# Nanobody variants against a RelE/StbE family toxin

The target is a bacterial type II toxin-antitoxin system mRNA interferase toxin of the RelE/StbE family.

Target sequence: MIVSFQHRGLEEYFKTGSKRGIQPQHANKLSRVLSVLDQATTIEPILRIPGYRAHELVGDRKGFWSVRITGNWRVIFRFVGEDVELVDYLDYH

Starting nanobody, numbered sequentially rather than by an antibody scheme: QVQLQESGGGLVQAGGSLRLSCTTSGFTLSDYRNSWFRQAPGEEREFVGAIMGSGRSKYYADSVKGRFTISRDNAKNTFYLQMNSLKTEDTAVYYCAARPFFPEPGEDKGYWGQGTQVTVSS

Co-folded model of the target and the binder:
């Protein structure tokens, strides 16, 4: 399950469905990615989703994974046991 | 056809308890975010809590944490809100809602019940 977020707008979208803090054009993709993260117990199923371009981050974000939303937008997260934590939603230029 | 119907509302004294039920049809509960909202007269609709996916993911508004509990019975197509230690400020119309994780066009606002009145008297 997702146990924590770093992005308040994404958390509100996940919990309530409010698009107030996200880009509305990302809503369907974010919903799908968040559903996958909520159900996942390991990274392995996520790595097999071709359109996600899932990969592990390096440097200060080592241990975090990245999933592509569109353009430069990403969802990043980390596993803690079988749960997902520190879910964030950001623009990488 | 997707349908949601609340039940279990009523009048209760402060400090009391109520259990709301949301009976559903036309969808699989675990494919949806199953949520409770409330609205007092003249106020905006407020998120109360949600149960998601596997049923392990439960989320609550700060105003109700420790007092309210969401549960789900997939076999009965029903999810619940157990409200304990009720306060007069909990007085509102309570709505159940379901939002699909994978919405088809036109489903992004989700599905809503008609609401049930909860009144907490001092």
């Amino acid at each position: 399950m997702i146990v924590s977020f770093q992005h308040r707008g994404l958390e509100e979208y996940f919990k309530t469905g409010s698009k107030r803090g996200i880009q509305p054009q990302h809503a369907n993709k974010l919903s799908r990615v968040l559903s996958v993260l909520d159900q996942a117990t390991t990274i392995e199923p996520i790595l097999r989703i071709p359109g996600y371009r899932a990969h592990e981050l390096v440097g200060d974000r080592k241990g975090f994974w990245s999933v592509r939303i569109t353009g430069n937008w990403r969802v990043i997260f980390r596993f803690v046991g079988e749960d997902v934590e520190l879910v964030d939603y950001l623009d990488y230029h | 056809q997707v349908q949601l119907q609340e039940s279990g509302g009523g009048l209760v004294q402060a400090g009391g308890s109520l259990r709301l039920s949301c009976t559903t049809s036309g969808f699989t509960l675990s494919d949806y975010r199953n949520s409770w909202f409330r609205q007092a007269p003249g106020e905006e609709r407020e998120f109360v809590g949600a149960i998601m996916g596997s049923g392990r993911s439960k989320y609550y508004a700060d105003s109700v944490k420790g007092r309210f509990t969401i549960s789900r019975d997939n076999a009965k197509n029903t999810f619940y809100l157990q409200m304990n230690s009720l306060k007069t400020e909990d007085t509102a119309v309570y709505y159940c809602a379901a939002r699909p994780f994978f919405p088809e066009p036109g489903e992004d606002k989700g599905y809503w019940g008609q609401g049930t009145q909860v009144t907490v008297s001092s």

Every structure and binding outcome described here is computed, not measured.

## Design 1: S57M

Which binds more strongly, the S57M variant or the starting nanobody? The start is predicted to, and remains the current lead. In the binder's CDR2, S57 hydrogen-bonds to target D38. Methionine lacks the hydroxyl for that bond, which may be why the variant has no reliable pose.

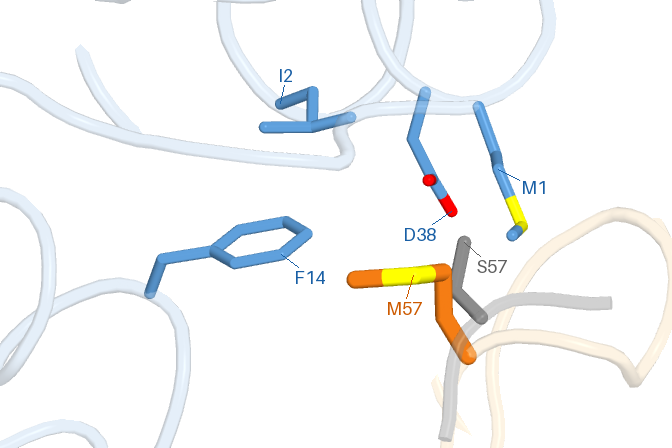
S57M near target M1, I2, F14 and D38, with the old side chain gray, the new one orange and target residues blue. Dashes in these pictures mark polar contacts in a single prediction; the text follows the consensus of the predictions, so the two can differ.

## Design 2: S57Y

Does S57Y strengthen binding? No, predicted binding weakens, and the binder's placement becomes uncertain. Tyrosine keeps a hydroxyl but holds it on a bulky ring, so bonding to target D38 from here probably calls for a short polar side chain.

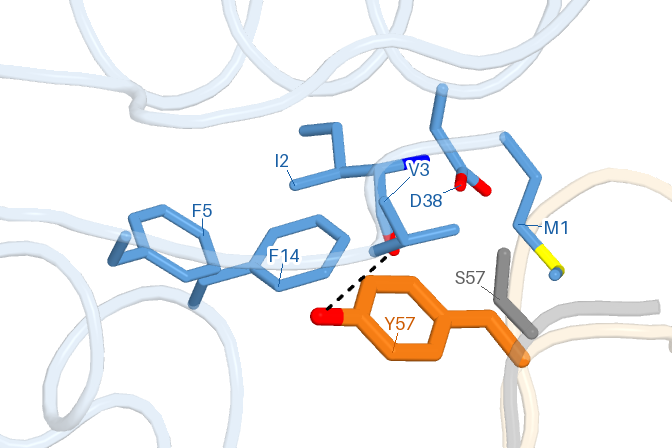
S57Y beside target I2, F5, F14 and D38.

## Design 3: R56K and R99K

Is binding diminished with R56K and R99K? No, it is predicted to be about the same, and the current lead stays. In CDR2, R56 forms a salt bridge with target D83, whereas K56 only grazes target M1. In CDR3, R99 rests against target G17, whereas K99 hydrogen-bonds to the target's T16 backbone. Binder R33 trades its bond to target S31 for contacts with target Y13, T16 and G17. The gains may offset the losses.

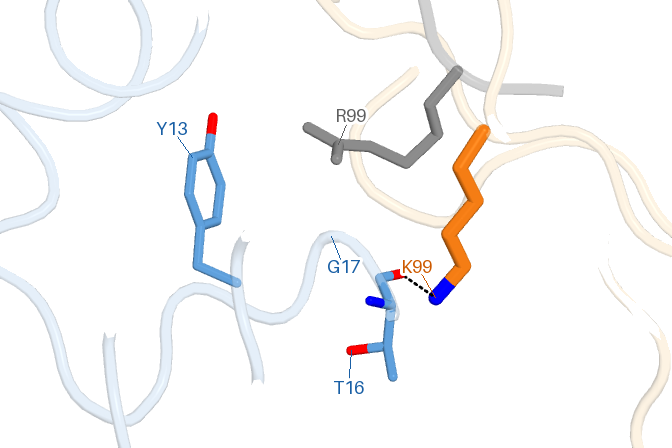
R99K with target Y13, T16 and G17.

## Design 4: M52L

Is binding gained or reduced with M52L? Reduced, in the prediction. M52 in CDR2 lies against target F14 and K15, and the variant yields no trustworthy complex. Leucine is also hydrophobic, so its branched shape may be the difficulty.

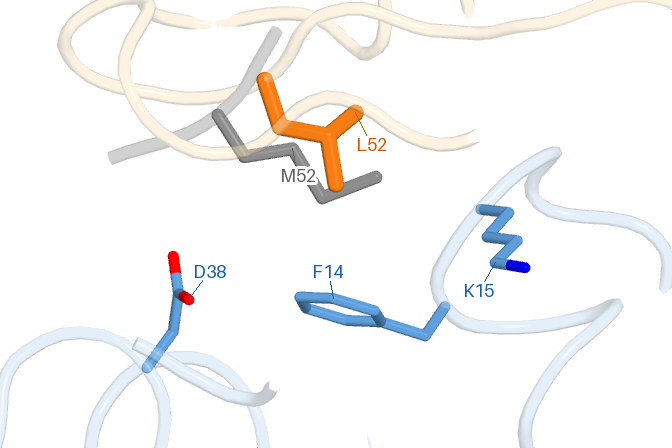
M52L near target F14, K15 and D38.

## Design 5: R33Y

Is R33Y an improvement over the current lead? Yes, a predicted improvement, and it is carried forward. R33 in CDR1 hydrogen-bonds to target S31 and the target's F14 backbone. Tyrosine instead leans on F14 and bonds to the S31 backbone, while binder R99 gains hydrogen bonds to the backbone of target Y13 and F14. Both the aromatic contact and the better-anchored R99 could contribute.

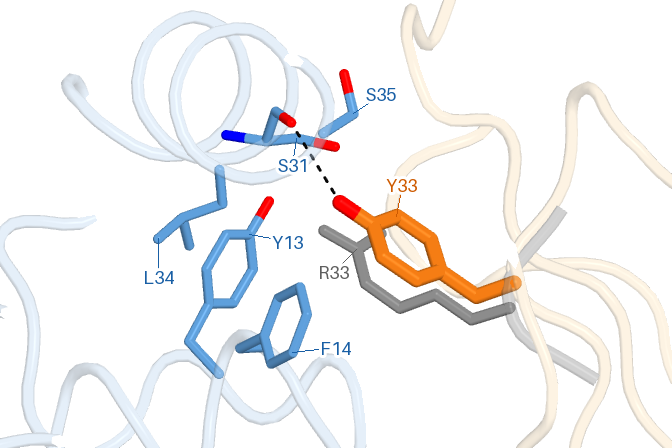
R33Y among target Y13, F14, S31 and S35.

## Design 6: R56L and F102M

What happens if R56L and F102M are introduced? Predicted binding falls sharply, leaving no dependable pose. Leucine cannot replace the salt bridge from binder R56 to target D83, and methionine removes the CDR3 ring that lies against target R32. Either loss could be responsible.

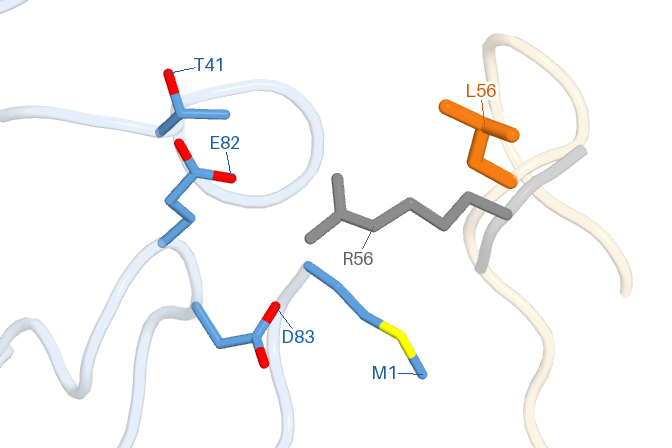
R56L with target M1, E82 and D83.

## Design 7: M52G

Which binds more strongly, M52G or the current lead? Neither: they are predicted to be equivalent, and M52 is kept. Glycine gives up the contact with target F14. Binder Y33 shifts its hydrogen bond from the target's S31 backbone to target D38, and the binder's F101 backbone gains one to target S35. Neighbors seem able to compensate for a missing side chain here, although leucine fares poorly in the earlier R33 background.

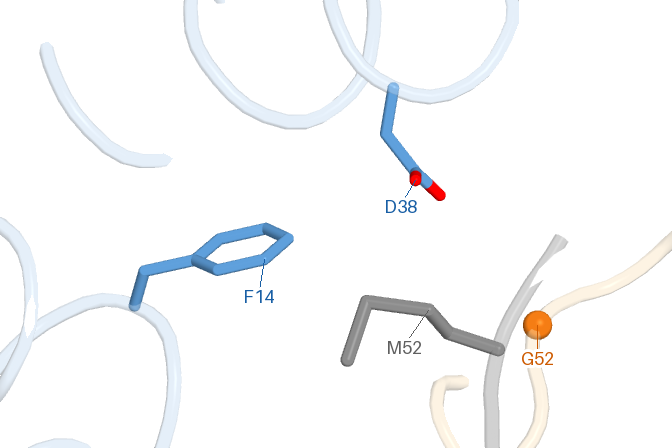
M52G beside target F14 and D38.

## Design 8: G53L and R99T

Do G53L and R99T strengthen binding? No, predicted binding is far weaker, with no convincing placement. G53 in CDR2 has no stable target contact, while binder R99 holds the backbone of target Y13 and F14 and touches G17. Threonine is probably too short to do this, though leucine may add its own cost.

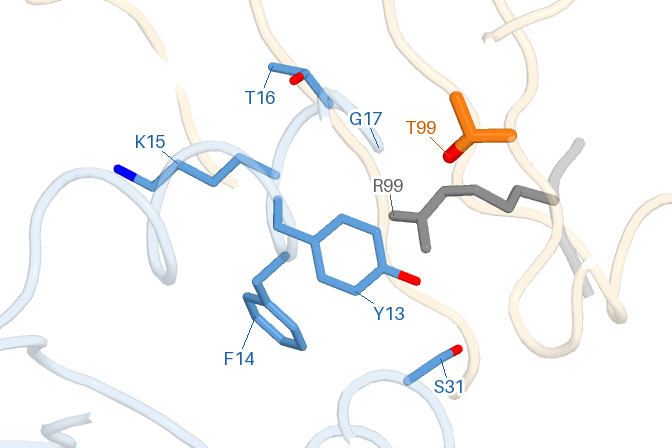
R99T near target Y13, F14 and G17.

## Design 9: R99L

Is binding diminished with R99L alone? Yes, greatly in the prediction, and the pose is uncertain. A leucine side chain cannot donate hydrogen bonds to the backbone of target Y13 and F14, suggesting that these bonds are an important anchor.

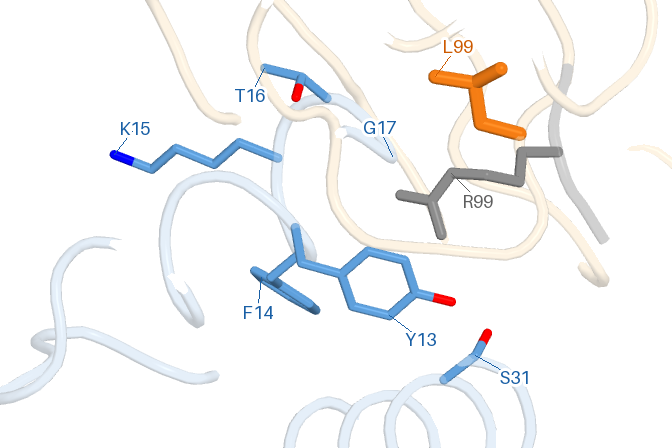
R99L laid onto the earlier design's pose, with target Y13, F14 and G17.

## Design 10: Y33F and Y59L

Is binding gained or reduced with Y33F and Y59L? Predicted binding is much reduced, and no reliable complex emerges. Y33F removes the hydroxyl that bonds to the target's S31 backbone. Y59 in CDR2 nestles against target M1, F14 and K15 and hydrogen-bonds to target D38 and the I2 backbone; leucine has neither its ring nor its hydroxyl. The two effects cannot be separated here.

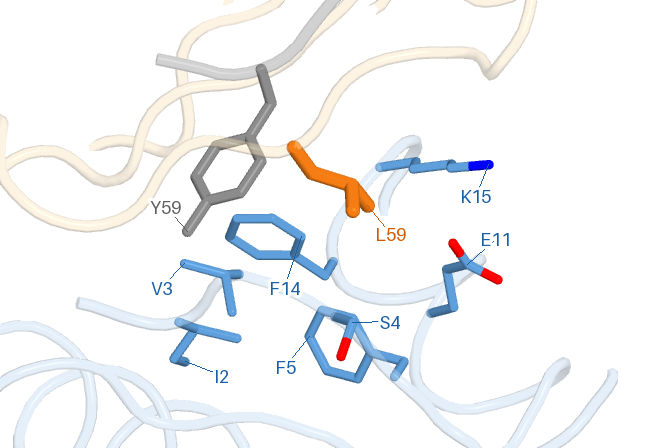
Y59L among target I2, F14 and K15.

## Design 11: Y33R and K109P

Do Y33R and K109P improve on the current lead? No, they are a large predicted step backward, without a credible pose. Y33R undoes the tyrosine's fit against target F14 and S31. K109 in CDR3 makes no lasting target contact, but proline restricts the backbone and might distort the loop.

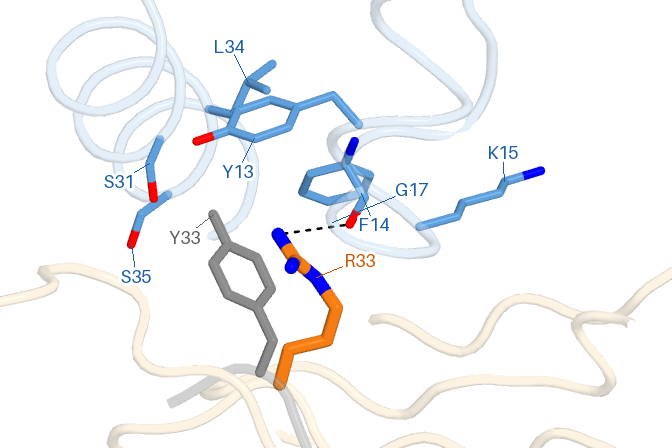
Y33R with target Y13, F14, S31 and S35.

## Design 12: Y59G

What happens to binding with Y59G? It is predicted to drop steeply, and the binder cannot be placed with confidence. Glycine removes the ring that meets target M1, F14 and K15, along with the hydroxyl. This single edit points to binder Y59 as a central support.

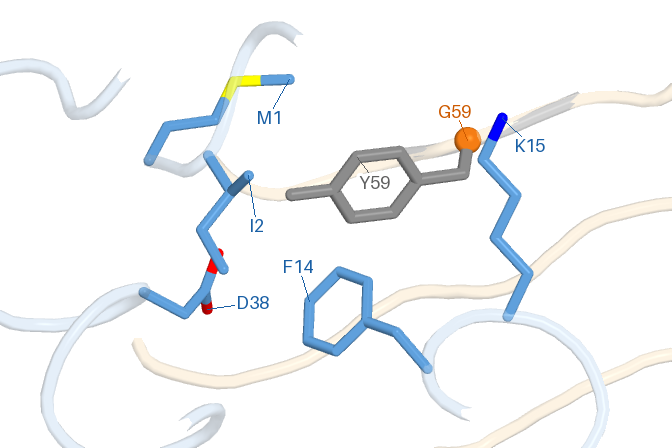
Y59G laid onto the earlier design's pose, with target M1, I2, F14, K15 and D38.

## Design 13: G53E and F102Y

Which binds more strongly, the variant with G53E and F102Y or the current lead? The current lead, by prediction. Binder E53 adds hydrogen bonds to target S35 and Q39, and binder Y102 rests on target R32 as phenylalanine does. These contacts do not explain the decline.

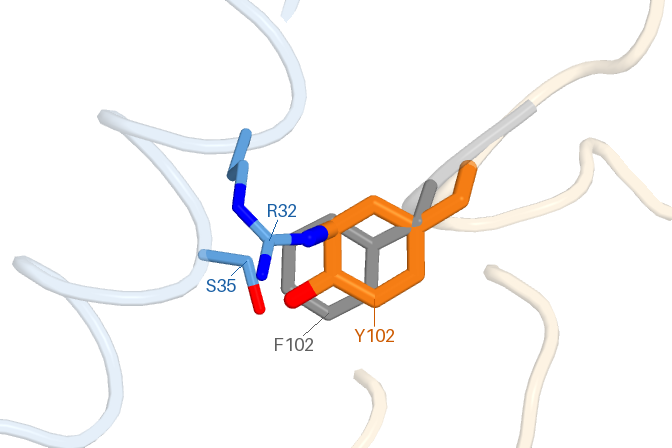
F102Y beside target R32 and S35.

## Design 14: R99N

Does R99N strengthen binding? No, computed binding is far weaker and the pose unreliable. Asparagine can donate hydrogen bonds, but it is short and uncharged. Engaging the backbone of target Y13 and F14 seems to take length, positive charge or both.

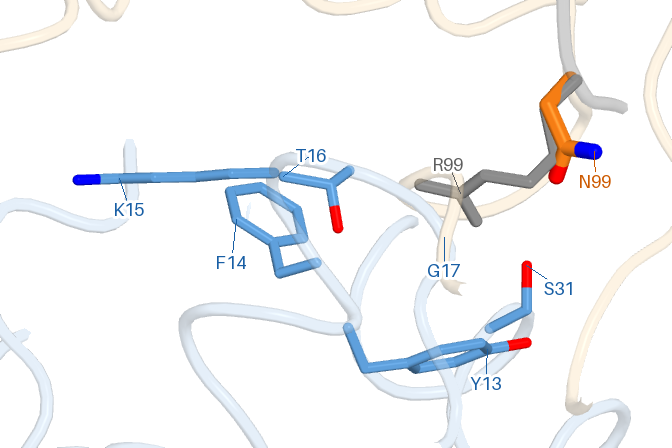
R99N laid onto the earlier design's pose, with target Y13, F14 and G17.

## Design 15: F101L

Is binding diminished in the F101L variant? No, predicted binding is enhanced, and this becomes the current lead. F101 in CDR3 presses on target S35 and bonds through its backbone to target S31; the L101 backbone bonds to both. Binder Y33 moves its hydrogen bond from S31 to S35, and binder F102 gains contact with target S35 and V36. The smaller side chain may let the loop settle closer to this helix.

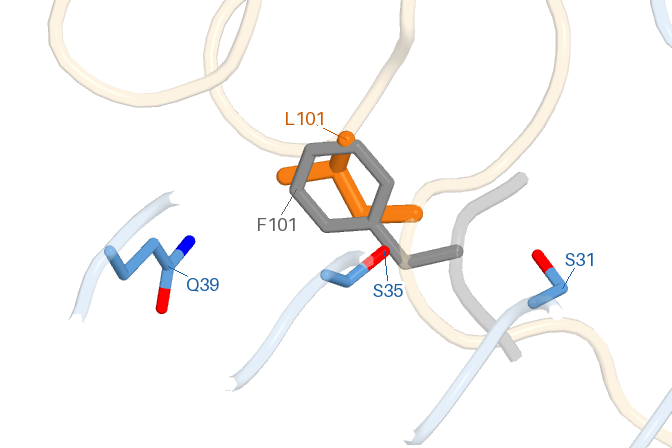
F101L near target S31, S35 and Q39.

## Design 16: E104S

Is binding gained or reduced with E104S? It is predicted to be reduced. Either residue at this CDR3 position bonds through its backbone to target N28, so the contacts offer no explanation. Losing negative charge near target R32 is one possibility.

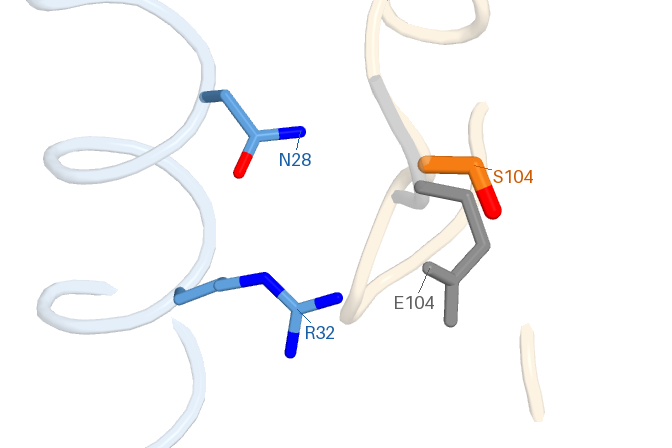
E104S with target N28 and R32.

## Design 17: Y33R and G55E

Do Y33R and G55E improve on the current lead? Yes, predicted binding improves, and both are kept. Binder Y33 touches target F14 and bonds to target S35; R33 bonds to S35 and to both the side chain and backbone of target S31. Position 55 in CDR2 has no stable target contact before or after. Binder R56 gains contact with target M1, and the binder's P100 backbone bonds to S31. Arginine may suit these serines once binder L101 is present, but neither edit can be credited alone.

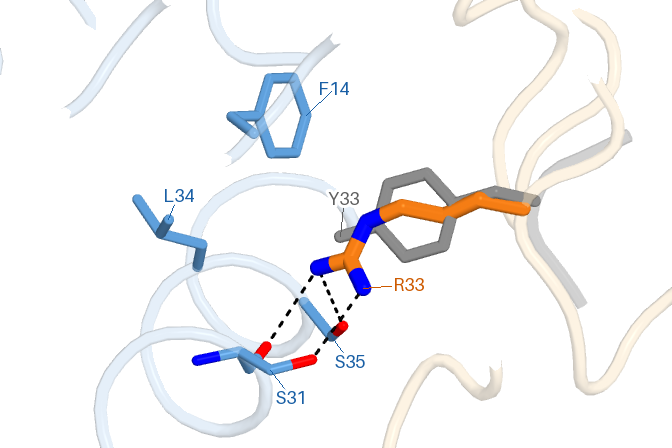
Y33R among target F14, S31, L34 and S35.

## What does this target want from a binder?

Design 17 is the best overall: QVQLQESGGGLVQAGGSLRLSCTTSGFTLSDYRNSWFRQAPGEEREFVGAIMGSERSKYYADSVKGRFTISRDNAKNTFYLQMNSLKTEDTAVYYCAARPLFPEPGEDKGYWGQGTQVTVSS

It differs from the start only by G55E and F101L, since position 33 returns to arginine. It is predicted to bind far better, with a confidently modelled interface.

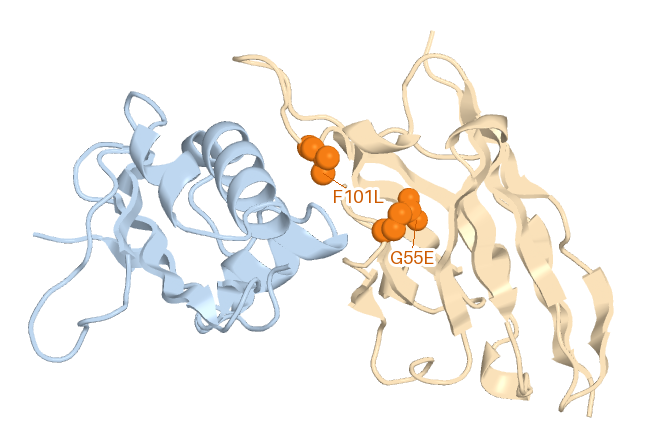
The final complex, with the target pale blue, the binder pale orange and the G55E and F101L side chains as orange spheres.

The predictions favor two anchors around target Y13 to G17: tyrosine at binder 59, offering a ring and a hydroxyl, and a long, positive hydrogen-bond donor at binder 99. Binder framework residues F37 and F47 also cover this stretch, though neither is varied. Along the helix bearing target S31 and S35, the favored binder has leucine rather than phenylalanine at 101 and keeps F102 and E104. Binder 33 takes tyrosine or arginine, depending on its neighbors. A small polar residue suits binder 57, facing target D38, while binder R56 and D108 pair with target D83 and K19 respectively.

In the binder, the predictions disfavor bulk at 57, leucine at 52, loss of the tyrosine at 59 and shorter, uncharged residues at 99. R56L, K109P and replacements of G53 or F102 also deserve caution, though each appears only alongside another edit.